Side-chain swaps in an antibody Fv against a Bacteroidota cupin

The target was a cupin domain-containing protein from Bacteroidota, possibly a single domain of it: MNVFHQLESTPEKEIFGGWFGRMIHGENMTISYFRAKAGSILPRHSHPHEQISTVLEGELELTIGEETRICRLGDVAVIPSNVEHQARALTDVRVMDVFAPVREDYR

The starting design was this Fv: VH: QVQLQESGPGLVKPSQTLSLTCTVSAYLINISYNWNWIRQHPGKGLEWIGYIDYSGSTYYNPSLKSRVTISRDTSKNQFSLKLSSVTAADTAVYYCARGQKSDPFDSWGQGTTLTVSS VL: DIQMTQSPSSLSASVGDRVTITCRASQNIRRVLAWYQQKPGKVPKPLIYSASYLQSGVPSRFSGSGSGTDFTLTISSLQPEDVATYFCHQAKSDTHTFGAGTKLELK

Predicted complex (target, then binder):
């Protein structure tokens, strides 16, 4: 298992239309660096993985359960296991997500 | 909360085609998730039949693949199972269920009993 | 095609007993294994995902362990409401496989 990674040399995957991620997997966690263009929508969904999302660039409209916030650089959201969420990029965005356990579907 | 409900005839004669429909409410089947059919033989375990995903792509259990078609009608928010050339061995409770790839099935219908009777 | 071998097929235990149920995969499935509980006349209910993570609302007396090919579900202190059939489920491949089930009864 490689323990050192270079993000820019990590392959980018399109997970949903308009959402492109670079993934690093440990044994118990996945970290994902997403980018999306303004207007991109990640539709409402849930998963058993707990997720922590932080905005690195731009403005992201994030809905968790029934609560909606516009998130910007330095804003951090915790998405509990199996809680429905969705996102809309209001500008071009870059977002870092951490998942536990590993997102096997992202491999 | 998403709800799934199976419907179908209950009784099918040998060699006929079984046809079941799952009606989904409170979530659109073309948004996300895999939409599965699972069956459970009397007093026995679970057998995954196949799924249709949110994009319309289908995947089937290799042991049933030659007899199975899963389809959907997004305008009615339904997905359906057809199983051809049924025999008594196809008698089971049939469930529809939802799940993300690699995740457990998080929502199940209540199941519908299908009996193949000569 | 990944086969799941579950044992034992049935088991009787007393309230307060530690119960162990095992599943073996025919090939490496990493940690992509779920456990389900099915009470008589009811639909299966997920208990454990990713081999060892409890679903929300599942009592802490349930635990899962293992990776690769060998997996265990443990009930640390059996309660009357735990009488059920338990199934393992591999979701690593595009074709899903369940174990044959373990019927758990009270002595």
């Amino acid at each position: 298992m490689n323990v050192f990674h270079q993000l820019e040399s990590t392959p980018e995957k399109e997970i949903f239309g308009g959402w492109f991620g670079r993934m690093i997997h440990g044994e118990n966690m996945t970290i994902s660096y997403f980018r999306a263009k303004a207007g991109s929508i990640l539709p409402r969904h849930s998963h058993p993985h707990e997720q922590i999302s932080t905005v690195l660039e731009g403005e992201l409209e994030l809905t968790i359960g029934e609560e909606t916030r516009i998130c910007r650089l330095g804003d951090v959201a915790v998405i509990p296991s199996n809680v429905e969420h969705q996102a809309r990029a209001l500008t071009d965005v870059r977002v870092m997500d951490v998942f536990a356990p590993v997102r096997e579907d992202y491999r | 909360q998403v709800q799934l409900q199976e419907s179908g005839p209950g009784l099918v004669k040998p060699s006929q085609t079984l046809s079941l429909t799952c009606t989904v409410s409170a979530y659109l089947i073309n948004i996300s998730y895999n939409w599965n059919w699972i069956r459970q033989h009397p007093g026995k375990g679970l057998e995954w039949i196949g799924y249709i995903d949110y994009s319309g792509s289908t995947y089937y259990n290799p042991s049933l693949k030659s007899r199975v078609t899963i389809s959907r009608d997004t305008s009615k928010n339904q997905f359906s199972l057809k199983l051809s050339s049924v025999t008594a061995a196809d008698t089971a409770v049939y469930y529809c269920a939802r799940g993300q790839k690699s995740d457990p099935f998080d929502s199940w219908g209540q199941g519908t009993t299908l009996t193949v009777s000569s | 095609d990944i086969q799941m071998t579950q044992s034992p097929s049935s088991l009787s235990a007393s309230v307060g007993d530690r119960v162990t149920i095992t599943c073996r995969a025919s090939q490496n499935i990493r940690r992509v294994l779920a456990w389900y509980q099915q009470k008589p006349g009811k639909v299966p209910k997920p208990l454990i995902y990713s081999a060892s993570y409890l679903q929300s609302g599942v009592p802490s007396r349930f635990s899962g362990s293992g990776s690769g090919t060998d997996f265990t579900l443990t009930i640390s202190s059996l309660q009357p409401e735990d009488v059920a059939t338990y199934f393992c489920h591999q979701a690593k491949s595009d074709t899903h496989t369940f174990g044959a089930g373990t019927k758990l009864e009270l002595k």

All structures and effects on binding were computed, and none was tested experimentally. H: and L: mark the binder's heavy and light chains, each numbered sequentially; unprefixed residues are the target's.

The Fv sat mainly on two loops. Along the first, H:Tyr27, H:Tyr33 and H:Gln100 hydrogen-bonded to the backbone at Arg44 and Ser46, and H:Asp103 met Pro48. L:Tyr49 and L:Tyr53 rested on Pro101 in the second. Nearby, CDR-H3 and CDR-L1 reached the helical Glu104 and Asp105, with L:Arg30 forming a salt bridge to Glu104.

The first design was H:S102G/L:Y49Q. H:Ser102 had touched Glu104, while the framework residue L:Tyr49 had covered Pro48 and Pro101 and hydrogen-bonded to the Pro48 backbone. The pair was classified as reducing predicted affinity. No reliable pose emerged. Prolines pack well against aromatic rings, so losing the tyrosine may have mattered.

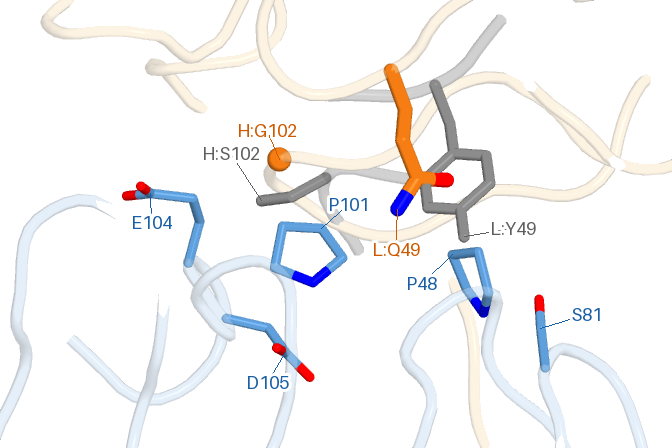
L:Y49Q/H:S102G near Pro48, Pro101 and Glu104, with old side chains gray, new ones orange and target residues blue. These views use one predicted model apiece and draw its polar contacts as dashes; the text goes by what most predictions agree on, which may be fewer bonds.

In H:I31V/H:D103T/L:R31S, the old residues had contacted Pro43, contacted Pro48 and grazed Glu27, respectively. The computed effect on binding was unfavorable. The Fv could not be placed with confidence, leaving the cause unclear.

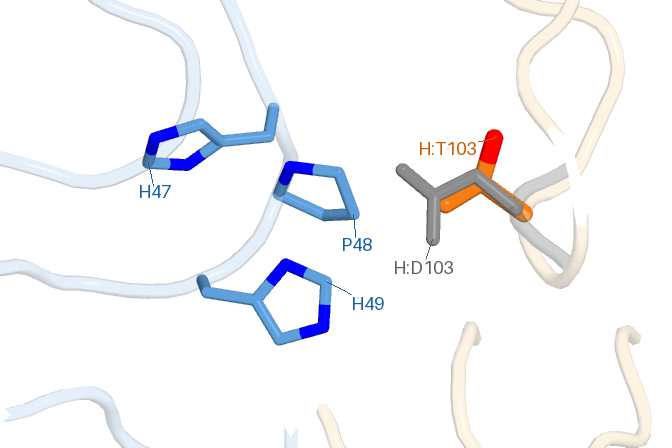
H:D103T near His47, Pro48 and His49, overlaid on the earlier pose.

H:Y33N/L:Y49L replaced the tyrosine on His45 and Ser46 and the one spanning both prolines. It was expected to weaken binding greatly. The pose was uncertain, but neither replacement offers a tyrosine's flat face or distant hydroxyl.

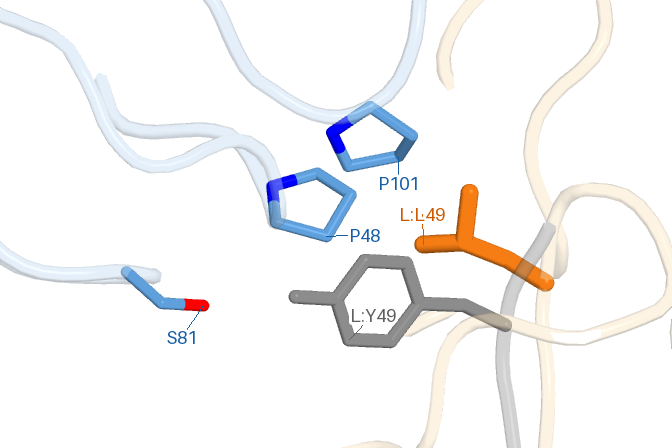
L:Y49L near Pro48 and Pro101.

H:S102K/H:D103L changed the CDR-H3 neighbors that touched Glu104 and Pro48. This variant was predicted to perform far better than the start and became the best design so far. H:Lys102 lay against Glu104 and Asp105, and H:Leu103 against Pro48 and His49. Plausibly, the added positive charge suited the acidic patch, and leucine suited the proline better than a carboxylate had, though the swaps were not separated. The gain came despite losing the L:Ser50 contact with Pro101 and hydrogen bonds from H:Tyr33 to the Ser46 side chain and L:Gln55 to Asn82. Both swaps were carried forward.

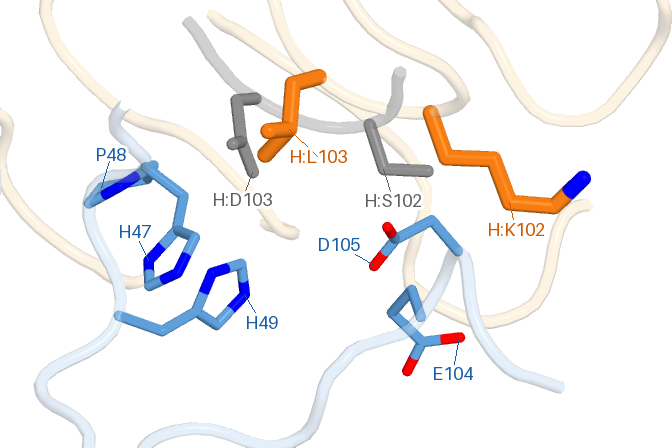
H:D103L/H:S102K near Pro48, His49, Glu104 and Asp105.

H:Y54P/H:Q100R/H:L103F altered a contact with Phe16, a hydrogen bond to the Ser46 backbone and the packing at Pro48 and His49. It was classed as strongly affinity-reducing in the model. No dependable pose was found. Proline could have distorted CDR-H2, or the larger residues crowded CDR-H3.

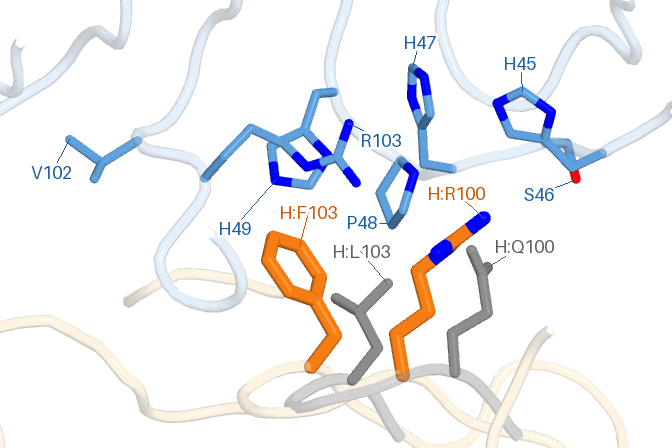
H:L103F/H:Q100R near Ser46, Pro48 and His49.

H:K102R/L:Y53S exchanged the lysine at the acidic patch and a tyrosine on Pro101. The predicted effect was neutral, and neither swap was kept. H:Arg102 held Asp105 and hydrogen-bonded to the Arg107 backbone, but it left Glu104, as did L:Val32 and the L:Arg30 salt bridge. L:Ser53 only brushed Pro101, while L:Tyr49 gained His49. Gains and losses may have cancelled.

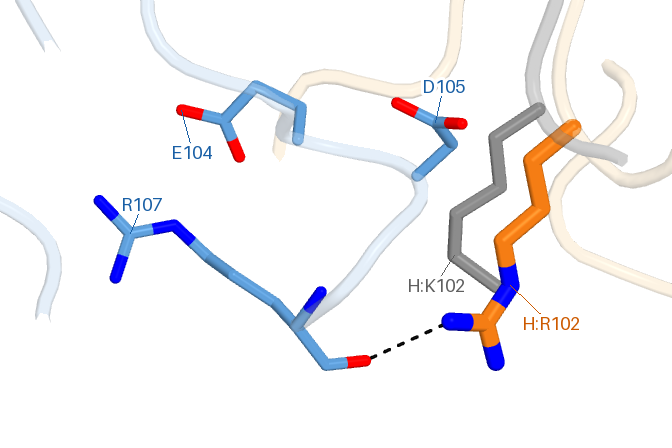
H:K102R near Glu104, Asp105 and Arg107.

H:L103F/L:S50A replaced the leucine on Pro48 and His49 and a serine that skimmed Glu104. Binding was expected to be much weaker. H:Phe103 kept both contacts and added Asp105, while L:Ala50 had no steady partner. The contacts did not explain the drop, though both designs with phenylalanine here had fared badly.

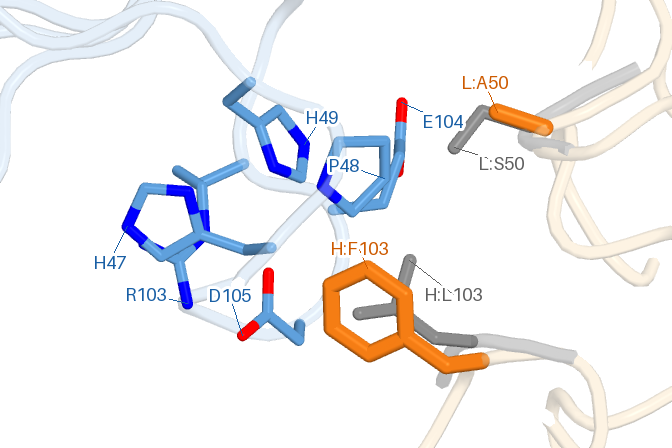
H:L103F/L:S50A near Pro48, His49, Glu104 and Asp105.

H:S32G/H:L103S shortened a serine at the fringe of Phe16 and Pro43, along with the same leucine. The variant scored far below the best design so far in predicted binding. Its placement was unresolved. Serine probably covered Pro48 poorly, and glycine may have loosened CDR-H1.

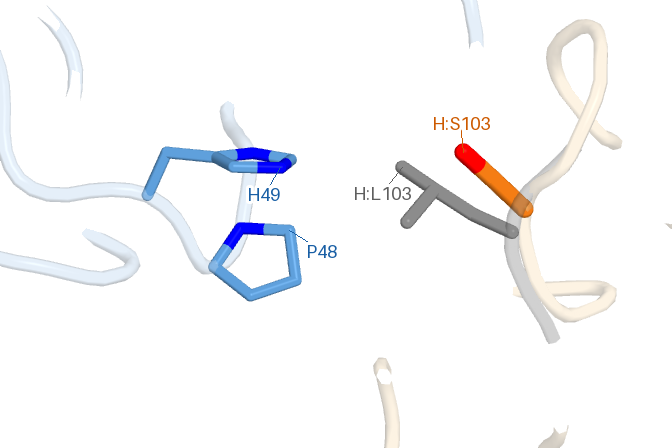
H:L103S near Pro48 and His49.

H:Y27L/H:L103I changed the tyrosine that lay against Arg44 and bonded to its backbone, plus the leucine on Pro48 and His49. Predicted affinity fell sharply, and no trustworthy pose remained. H:Leu27 had no hydroxyl for that bond, and isoleucine, branching nearer the backbone, may have fitted differently from leucine.

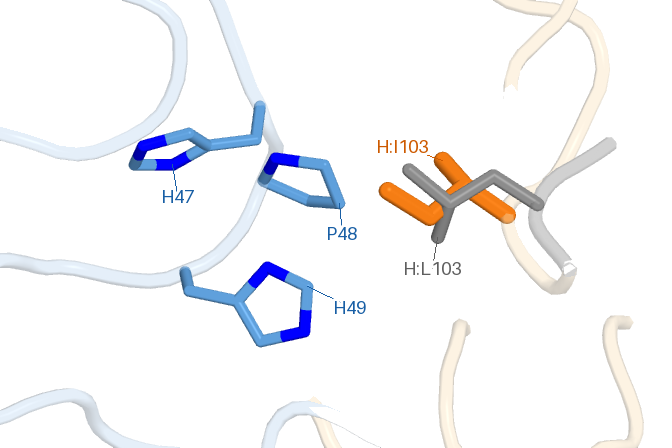
H:L103I near His47, Pro48 and His49.

H:Y33Q/H:Q100S replaced both residues bonded to the Ser46 backbone, the tyrosine also covering His45. The computed verdict was strongly unfavorable. The model settled on no clear pose. Both new side chains can hydrogen-bond, but they were perhaps too short to reach.

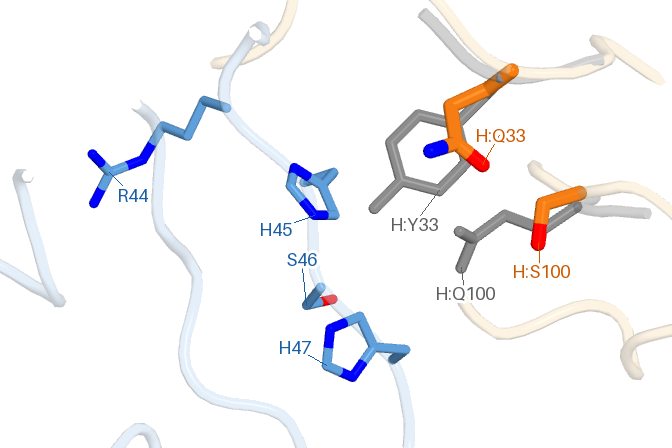
H:Y33Q/H:Q100S near His45 and Ser46.

H:K101Y/H:K102R swapped one lysine that grazed Asp105 and another that met both Glu104 and Asp105. It was expected to weaken binding substantially, and the pose was unreliable. Since H:Arg102 had appeared in a neutral design, suspicion fell more on the tyrosine, which added bulk and removed a positive charge near the acids.

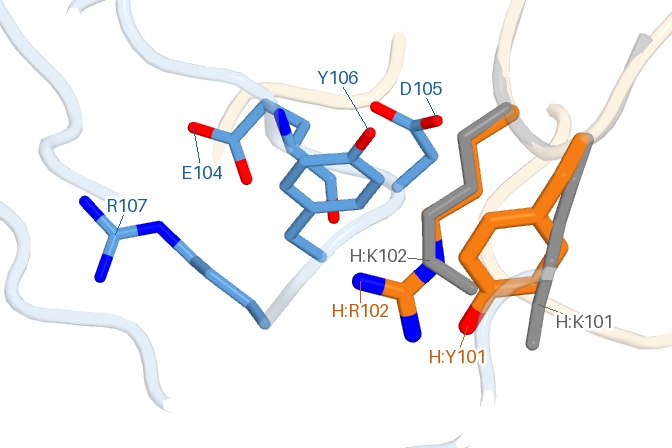
H:K102R/H:K101Y near Glu104, Asp105 and Arg107, overlaid on the earlier pose.

H:I31L/H:Y54L/L:V32K changed residues resting on Pro43, Phe16 and Glu104, respectively. The variant was predicted to perform far worse than the best design so far. H:Leu31 kept Pro43, but H:Leu54 lost Phe16. L:Lys32 bonded to the backbone of Glu104 and Arg107, and L:Arg31 gained a salt bridge to Glu104. Meanwhile H:Lys102 lost Glu104, and H:Leu103 traded Pro48 and His49 for Asp105. The new polar contacts apparently could not repay the lost packing.

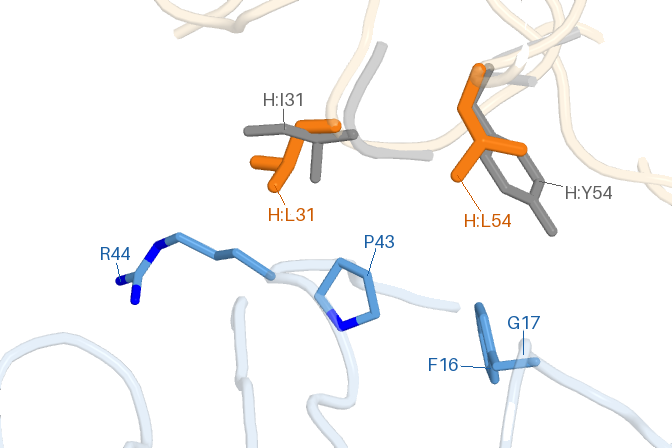
H:I31L/H:Y54L near Phe16 and Pro43.

H:Y33D/L:R30S removed the tyrosine on His45 and Ser46 and the arginine that paired with Glu104 while lying close to the like-charged Arg107. The modeled classification was affinity-reducing. H:Asp33 made no lasting contact, and L:Ser30 hardly reached Glu104. The backbones of H:Leu28 and H:Ile29 bonded to Arg44 in place of H:Tyr27. Any relief of charge repulsion seemed outweighed by the lost ring and salt bridge.

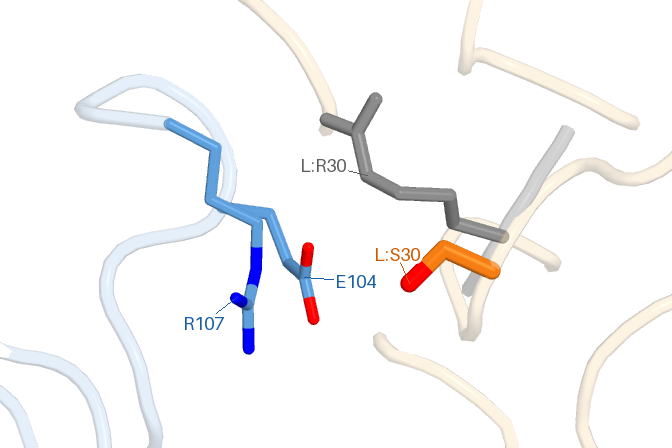
L:R30S near Glu104 and Arg107.

H:Y33M/H:Y54G/H:L103N altered the contacts at His45 and Ser46, at Phe16, and at Pro48 and His49. The prediction was heavily unfavorable, with no credible pose. Removing two rings and a leucine probably cost too much packing surface.

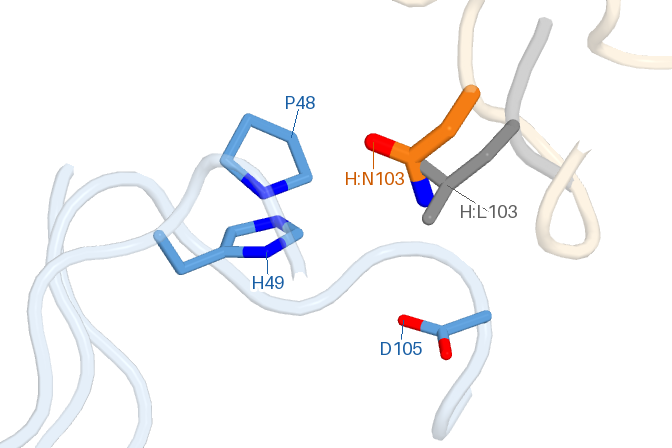
H:L103N near Pro48, His49 and Asp105.

H:Y33G/H:Y54L replaced those two tyrosines, on His45 and Phe16, while retaining H:Leu103. Binding was expected to weaken greatly. The pose was again doubtful, suggesting that the leucine could not compensate for both rings.

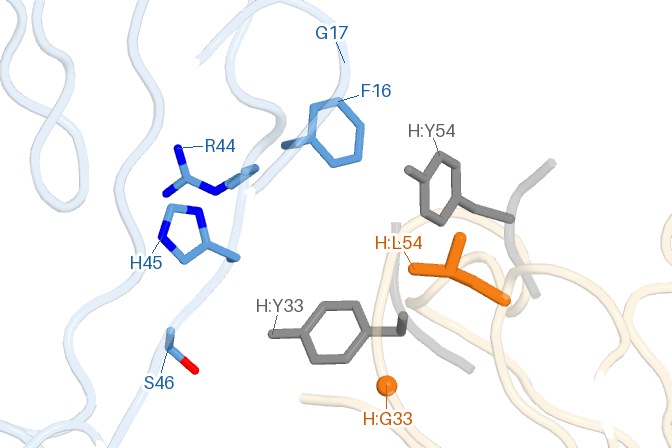
H:Y33G/H:Y54L near Phe16, His45 and Ser46.

H:I31E/H:Y59N/L:K92Y changed the isoleucine on Pro43 and two residues with no steady target contact. The variant was predicted to outperform the best design so far, and all three swaps were kept. H:Glu31 still rested on Pro43, and the other two remained without stable partners. A carboxylate near Arg44 might be favorable, but no salt bridge appeared, and the contacts left the gain unexplained.

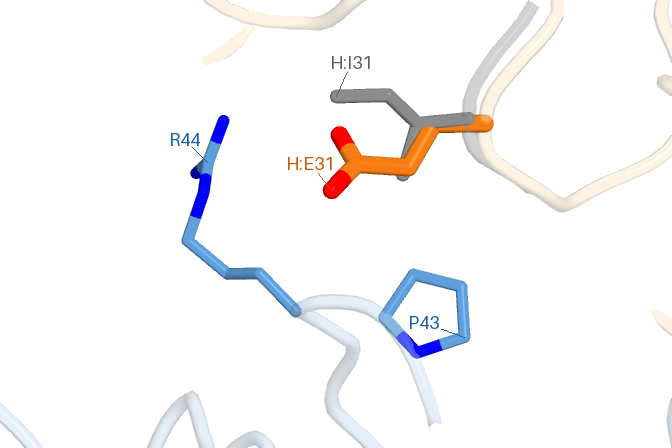
H:I31E near Pro43 and Arg44.

The best design overall carried H:I31E/H:Y59N/H:S102K/H:D103L/L:K92Y: VH: QVQLQESGPGLVKPSQTLSLTCTVSAYLINESYNWNWIRQHPGKGLEWIGYIDYSGSTNYNPSLKSRVTISRDTSKNQFSLKLSSVTAADTAVYYCARGQKKLPFDSWGQGTTLTVSS VL: DIQMTQSPSSLSASVGDRVTITCRASQNIRRVLAWYQQKPGKVPKPLIYSASYLQSGVPSRFSGSGSGTDFTLTISSLQPEDVATYFCHQAYSDTHTFGAGTKLELK

Its predicted binding was far better than that of the start, and its modeled interface was moderately confident.

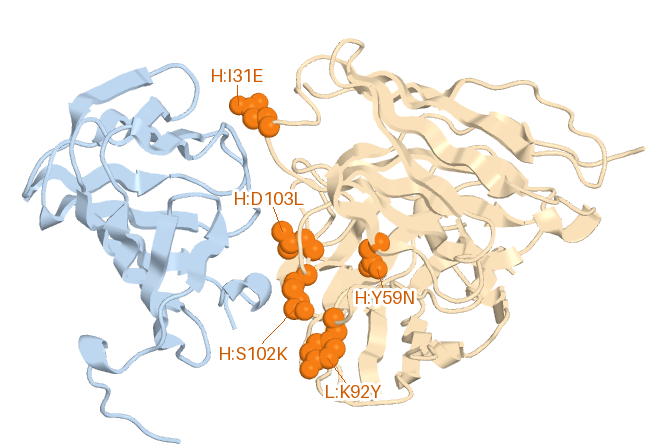
The final complex, with the target pale blue, the binder pale orange and side chains that differ from the start as orange spheres.

For this target, the predictions favored packing and backbone hydrogen bonds along the Pro43 to His49 loop, with positive charge facing Glu104 and Asp105. That meant H:Tyr27 at Arg44, H:Tyr33 and H:Gln100 at His45 and Ser46, H:Tyr54 at Phe16, and L:Tyr49 across Pro48 and Pro101. H:Leu103 suited Pro48 and His49, and every design replacing it, even with isoleucine or phenylalanine, fared far worse. The acidic patch favored H:Lys102, or possibly arginine there, with L:Arg30 and L:Val32 alongside. H:Glu31 was compatible with Pro43, and L:Tyr53 appeared replaceable in one pairing. The predictions argued against removing the other contacting tyrosines, adding bulk to CDR-H3 at H:Gln100 or H:Lys101, or gaining polar contacts at the expense of packing on Pro48. Every design combined swaps, so these preferences for individual positions remained inferences.